Comparing variants of a minibinder against a Marinomonas YqcC-like protein

The target is a YqcC-like domain-containing protein from Marinomonas: MNTAYPMHSRLAELLINVEMVMREGGLWECEPPSEQAMQSNVPFCVDTMSFAQWLRYIMVEKFKVLIEHGAPLPKQCHVSPMAVEAFKEMDPTVLKNLVKRLDKIDQHLSSQTLSDNSVS

The starting design is a minibinder of 66 residues: MERLFRELRRLIRELGGSPEEANYLLEIFAFGDEEGAREALRRARDPEVREFLRELIEELRRAARQ

This is the structural model for those sequences.
């Protein structure tokens, strides 16, 4: 990908890796949140299925929009520890791989301050 | 942060509140900075939610000092 935004390009690559791991673990095959689910007052991310929906349909889509528009990326990201807790009862191999990918996103976004300094 | 997220999930389950309030707290945890967490603390009324946000603010401050 040849873009003027290396931070966004790197994030796009990281998102592809997250999708791949989620597909391998059977987590990507979740349905979008329905209007009925939103109206039922069931809290998002209460169980592993709800957190997988949050990852695919909220987080990934948020980042895709930011990348698409070249918009500022969040400077704080703590999604890896959310996955450790939400998916703690799943296959440990799948969890380990997913956490590794989410850690890279957390680190990439949280390190932006240091990268900005080195550019000047 | 894992322990804090466990606490947040418990609070969301017990609150029985609107999905909007739960999603707001999730966004603060995932992507919020100290200022965002402080704004959330000013709005919160439930004592357990307030304690969670105080702990989150402390973790964000501690991370910023490193």
């Amino acid at each position: 990908m040849n873009t003027a935004y290396p931070m966004h390009s790197r994030l796009a690559e990281l998102l592809i890796n997250v999708e791949m791991v989620m597909r391998e673990g059977g987590l990507w095959e979740c349905e979008p949140p329905s209007e009925q689910a939103m109206q039922s007052n069931v809290p998002f991310c209460v169980d592993t299925m709800s957190f997988a929906q949050w990852l695919r349909y909220i987080m990934v889509e948020k980042f895709k929009v930011l990348i698409e528009h070249g918009a500022p990326l969040p400077k704080q990201c703590h999604v890896s520890p959310m996955a450790v807790e939400a998916f703690k009862e799943m296959d440990p191999t799948v969890l380990k791989n997913l956490v590794k990918r989410l850690d890279k996103i957390d680190q990439h976004l949280s390190s932006q301050t240091l990268s900005d300094n080195s550019v000047s | 942060m894992e322990r804090l997220f466990r606490e947040l999930r418990r609070l969301i389950r017990e609150l029985g509140g609107s999905p909007e309030e739960a999603n707001y707290l999730l966004e603060i945890f995932a992507f919020g900075d100290e200022e965002g967490a402080r704004e959330a603390l000013r709005r919160a009324r439930d004592p357990e939610v307030r304690e969670f946000l105080r702990e989150l603010i402390e973790e964000l401050r501690r991370a910023a000092r490193q």

The site combines hydrophobic residues on the target's helices, including F51, W54, F63, V79 and M82, with loop residues such as F44 and H78 and the charged K62 and E85. The binder's first helix lies along the target's stretch from P81 to A86, while its second faces F44, W54 and the loop around H78. All structures and changes in binding described here are computed rather than measured. Each design is compared with the incumbent, the best design so far, which at first is the starting one.

The first design combines R9N in the binder's first helix with A30V in its second. This variant is thought to leave the binder less able to bind the target. In the incumbent, R9 rests against the target's A86, while A30 touches W54 and M82 and forms a backbone hydrogen bond with H78. The variant cannot be placed reliably on the target, and neither edit can be blamed alone. Both are dropped.

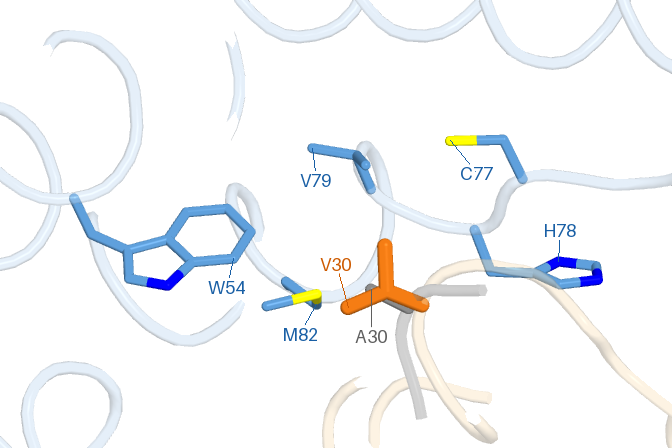
A30V, with the old side chain in gray, the new one in orange, and target residues including W54, H78 and M82 in blue. Each close-up shows one of several predicted models, with close polar atoms joined by dashes; the text goes by what most predictions agree on, which may be fewer bonds.

With A30F, the binder's engagement with the target likely fades sharply. A rigid aromatic ring replaces the methyl group that sits against the target's W54 and M82, and no dependable bound arrangement emerges. A plausible reading is that the ring cannot fit while the binder's backbone stays close enough to bond with the target's H78.

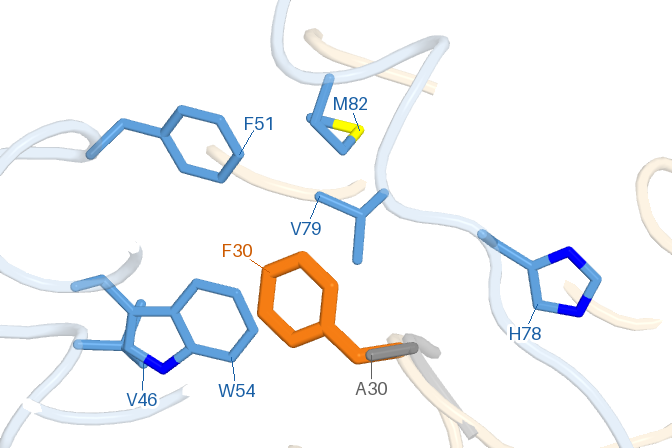
A30F among the target's F51, W54, H78 and M82.

There is reason to expect that L56Y, in the binder's fourth helix, makes binding neither stronger nor weaker. Leucine has no consistent contact with the target, whereas tyrosine forms a hydrogen bond to its H78. Polar groups give up bonds with water to pair with each other, which may explain why the new bond brings no clear gain. The incumbent stays.

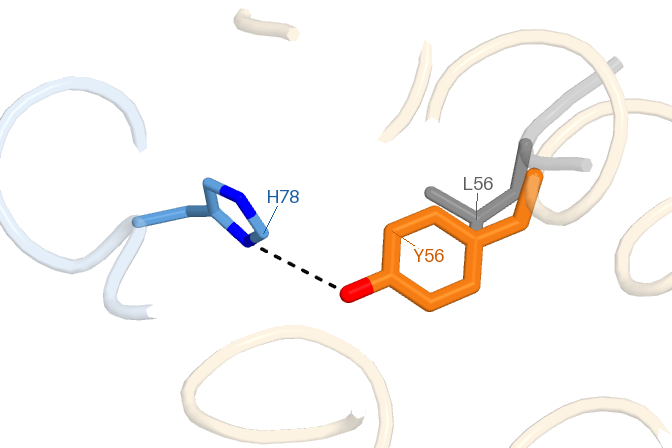
L56Y beside the target's H78.

If L26A goes ahead in the second helix, the incumbent is predicted to be the better binder by far. L26 leans on the target's F44, and with alanine the binder has no convincing placement. Cutting the side chain back to a methyl group probably removes hydrophobic surface that helps seat this helix.

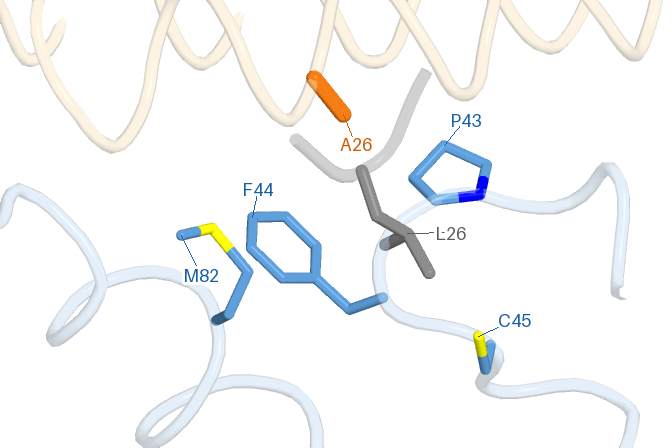
L26A with the target's P43, F44, C45 and M82.

The F5L variant is thought to leave the binder less able to bind the target. From the first helix, F5 lies against the target's M82 and E85. The leucine version gives no trustworthy complex to inspect, but the result suggests that hydrophobicity alone is insufficient here, and that the ring's size or flat face matters.

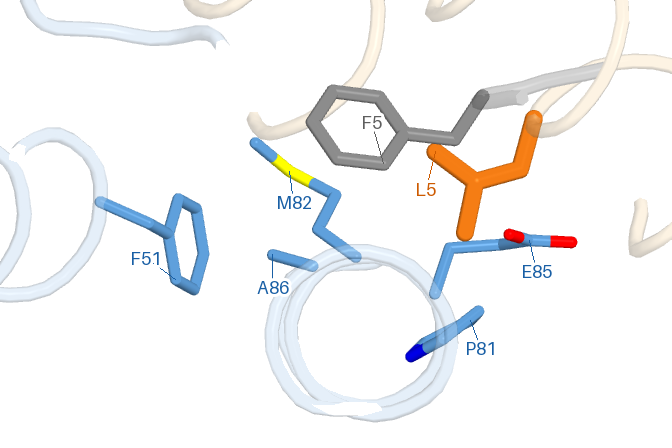
F5L near the target's F51, M82 and E85.

The A30N variant's engagement with the target likely falls away steeply. Its position on the target is uncertain, so the explanation rests on alanine's surroundings. Asparagine would put a polar amide against the target's W54 and M82, where it may lose water without finding suitable hydrogen-bond partners.

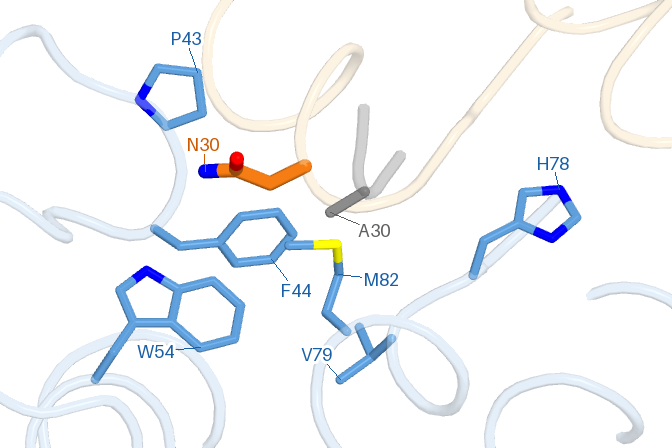
A30N with the target's F44, W54, H78 and M82.

There is reason to expect that F31I, in the second helix, leaves binding about as strong as before. Both side chains touch the target's K62, F63 and P74. Isoleucine gives up W54, C77 and V79 but reaches M59. Elsewhere, the binder's R9 gains the target's V46, and its L26 gains W54. These exchanges may offset one another, and F31 is retained.

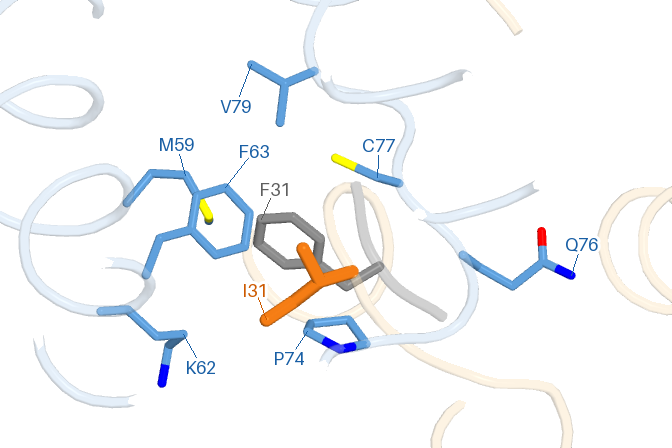
F31I among the target's M59, K62, F63 and P74.

If A30L goes ahead, the incumbent is expected to be roughly matched as a binder. Leucine preserves the backbone bond to the target's H78 and the contact with W54, exchanging M82 for F44 and V79. The binder's N23 and L26 pick up the target's V42 and V46, respectively, while its F31 loses V79. Position 30 can apparently accommodate a larger side chain that is nonpolar and able to turn aside, though with no evident benefit. Alanine stays.

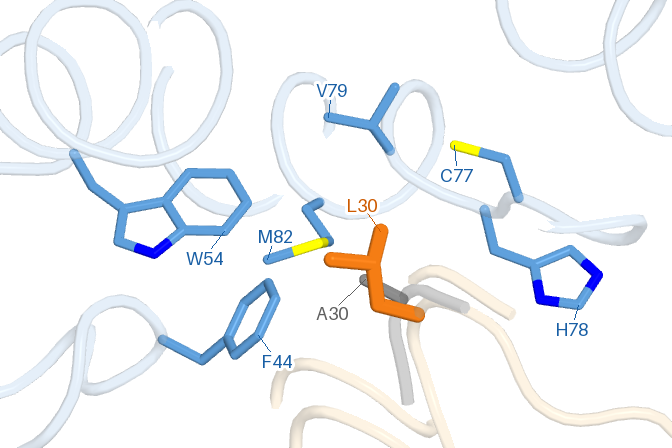
A30L with the target's F44, W54, H78 and V79.

The L26N variant is thought to leave the binder far less able to bind the target. Asparagine is close to leucine in size, but its amide is a poor substitute for hydrocarbon beside the target's F44. No reliable complex is obtained, so the need for a nonpolar side chain here is an inference.

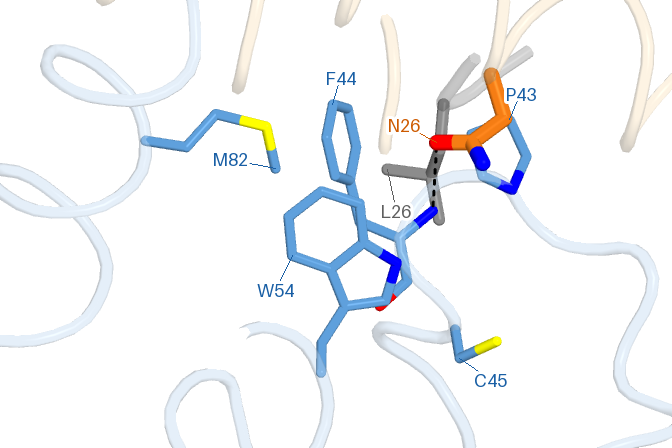
L26N near the target's F44, C45, W54 and M82.

With F5W, engagement with the target likely fades. Tryptophan keeps the contacts with the target's M82 and E85, adds C45, and forms a hydrogen bond to the backbone of M82. However, the binder's E2 loses the target's V84, and its L26 loses F44. The larger ring may shift the binder enough that its local gains are outweighed elsewhere.

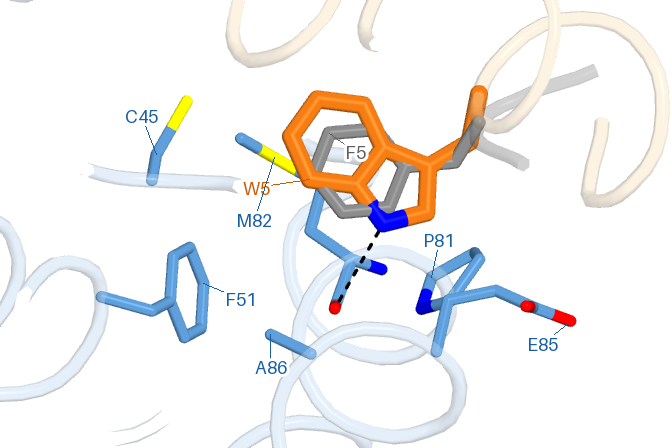
F5W with the target's C45, M82 and E85.

There is reason to expect that F29W, in the second helix, makes binding weaker. Either ring rests on the target's M82, but the hydrogen bond from F29's backbone to the target's H78 gives way to one from tryptophan to the H78 backbone. The binder's F31 also loses the target's V79. The bulkier ring perhaps disturbs the fit along this loop.

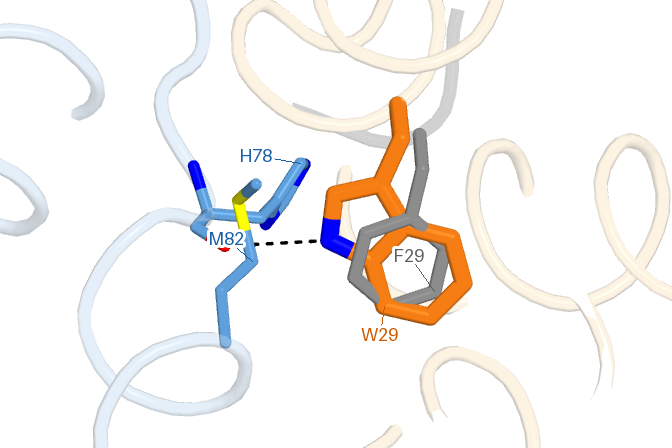
F29W beside the target's H78 and M82.

If S18V, in a binder loop, goes ahead together with A30L, the incumbent is predicted to be about equalled. Position 18 makes no lasting target contact before or after. L30 again touches the target's W54 and V79 and keeps the backbone bond to H78. The binder's P19 gains the target's V42, while its F31 loses V79. The outcome resembles that of A30L alone, suggesting that S18V adds little, and neither edit is kept.

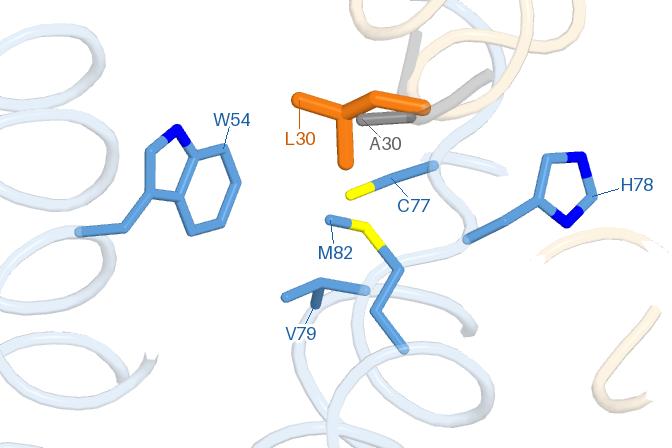
A30L among the target's W54, H78, V79 and M82.

The L26M variant is thought to leave the binder better able to bind the target. Where leucine touches the target's F44, methionine reaches C45, F51, W54 and M82. Its long, unbranched chain and polarizable sulfur plausibly suit this cluster of aromatic and sulfur-containing residues. The binder's R9 and I12 also gain the target's V46, and the backbone of its L60 bonds to Q76. These gains apparently outweigh the loss of F29's backbone bond to the target's H78 and of F31's contact with V79. This design becomes the incumbent.

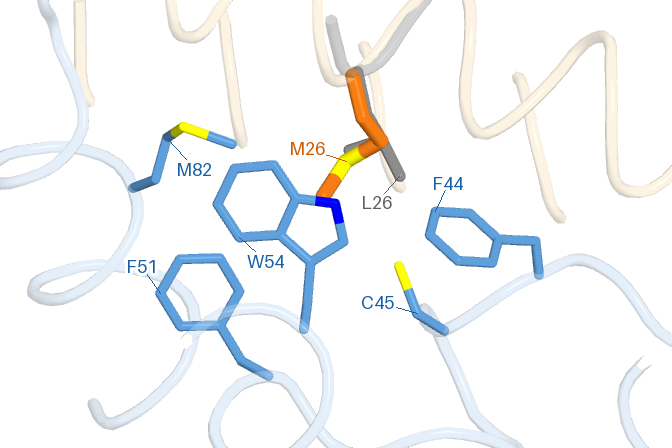
L26M with the target's F44, C45, F51, W54 and M82.

When L60D is added in the fourth helix, engagement with the target likely fades greatly. L60 bonds to the target's Q76 through its backbone, which aspartate could also do, so that contact does not explain the result. The variant has no well-defined bound position. Aspartate is charged and a poor helix former, and it may unsettle the binder's own fold.

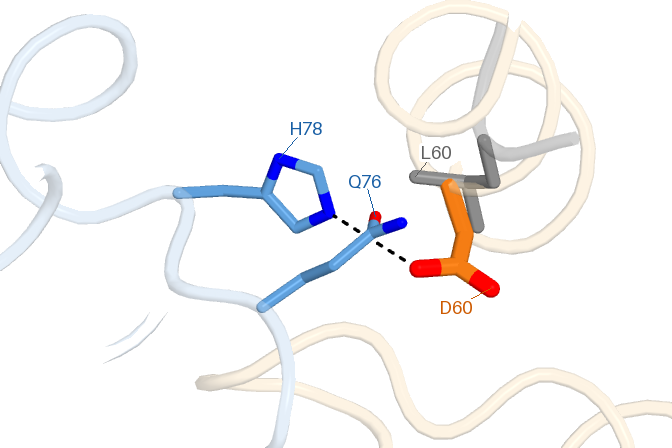
L60D near the target's Q76 and H78.

There is reason to expect that E27F, in the second helix, makes binding weaker. In the incumbent, E27 forms a salt bridge with the target's K62. Phenylalanine still touches that lysine but offers no opposite charge, and nonpolar contact seems a poor exchange for the pairing.

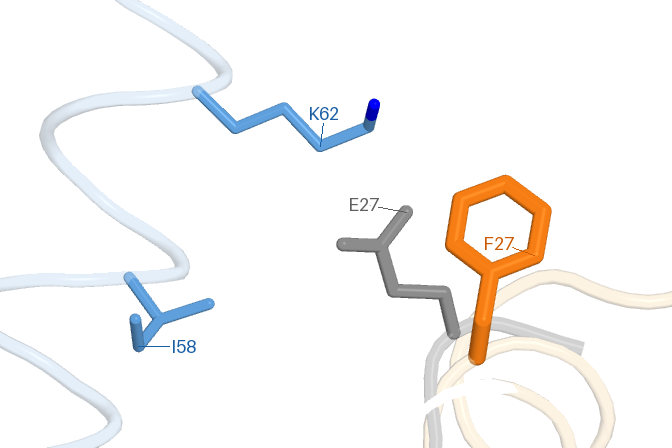
E27F beside the target's I58 and K62.

If E2M goes ahead in the first helix, the incumbent is expected to be matched as a binder. Methionine touches the target's P81 and V84 just as glutamate does. A more hydrophobic side chain finds no new partner here, and the edit is set aside.

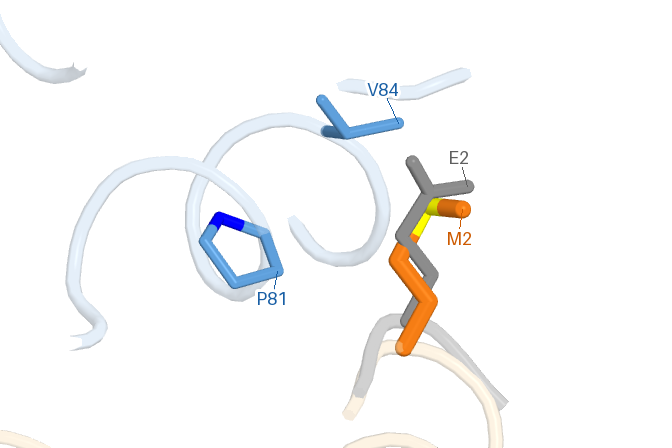
E2M with the target's P81 and V84.

The G17L variant, edited in the loop between the first two helices, is thought to be better able to bind the target. Glycine only grazes the target's N41, and leucine has no persistent target contact. Elsewhere, the binder's E27 gains the target's I58, while its I12 loses V46. The contacts offer no clear explanation, although replacing a flexible glycine could restrain the loop or adjust the helices. G17L joins L26M in the incumbent.

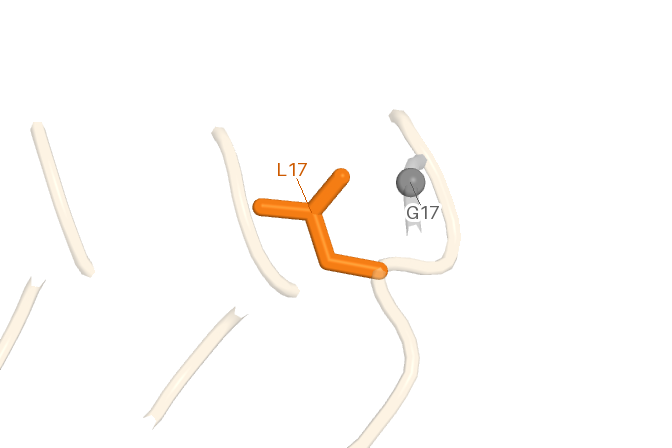
G17L, with no target residue near enough to be drawn.

With E2Q in the first helix and E20K in the second, engagement with the target likely intensifies. Q2 keeps the target's V84, leaves P81, and both touches and hydrogen-bonds to E85, a residue that glutamate would tend to repel. Position 20 only brushes the target, at M38 before and at A37 and M38 after. The binder's P19 gains the target's A37, while P19 and A22 both lose F44. The new hydrogen bond is an attractive explanation, but the shift in charge could also matter, and neither edit is tested alone. Both are carried forward.

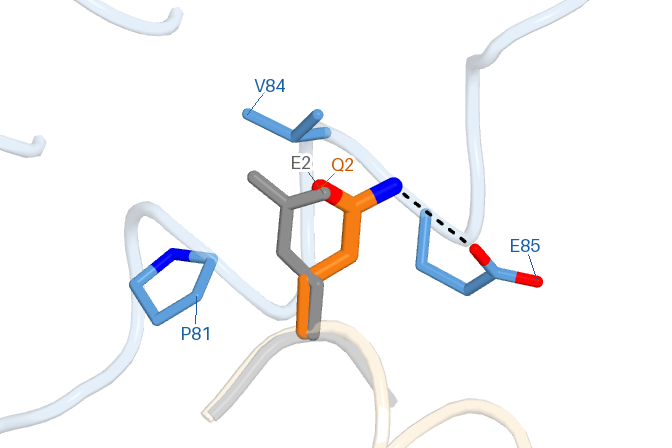
E2Q near the target's P81, V84 and E85.

There is reason to expect that M26H makes binding weaker. Histidine touches the same target residues as the incumbent's methionine, F51, W54 and M82, so the identity of the partners does not explain the difference. A rigid, polar ring probably suits this hydrophobic cluster less well than a flexible, nonpolar chain. M26 stays.

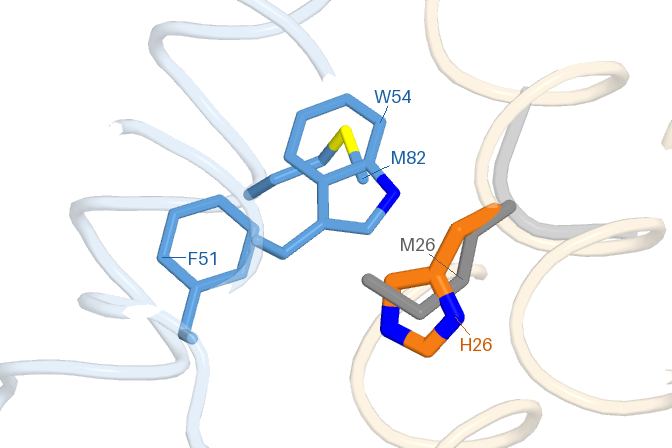
M26H among the target's F51, W54 and M82.

The best design overall carries E2Q, G17L, E20K and L26M. Its interface is modelled with confidence, and it is predicted to bind far better than the start.

Its sequence is: MQRLFRELRRLIRELGLSPKEANYLMEIFAFGDEEGAREALRRARDPEVREFLRELIEELRRAARQ

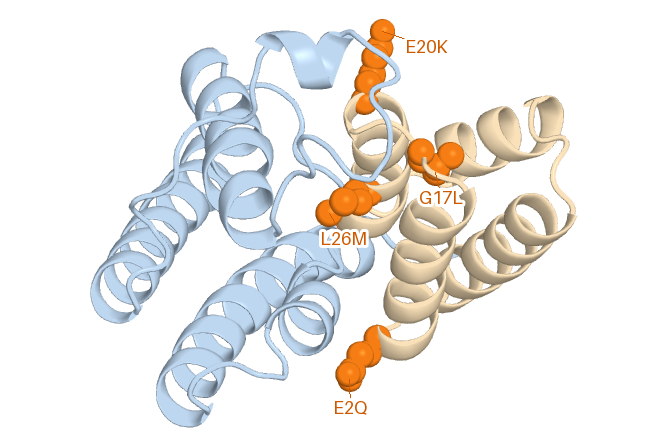
The whole final complex, with the target in pale blue, the binder in pale orange, and the side chains that differ from the start as orange spheres.

The predictions favor a binder whose second helix fits closely against the hydrophobic surface around the target's F51, W54 and M82. Binder position 26 does best with methionine, which is long, flexible and nonpolar, while short or polar replacements fare poorly. Position 30 takes alanine or leucine, both of which keep the backbone bond to the target's H78. Phenylalanine and asparagine are strongly disfavored there, and valine remains suspect. Binder positions 5 and 29 favor phenylalanine over the bulkier tryptophan, and position 5 also prefers it to leucine, whereas position 31 accepts either phenylalanine or isoleucine.

Around that core, the predictions favor glutamate at binder position 27, opposite the target's K62, and glutamine at position 2, beside the target's E85, together with lysine at position 20. Side chains with little direct contact also count, as leucine is preferred to glycine at binder position 17 and to aspartate at position 60. The changes to avoid are those that put polar groups into the hydrophobic patch, trade the salt bridge for a ring, or enlarge an aromatic side chain at the expense of its neighbors' contacts.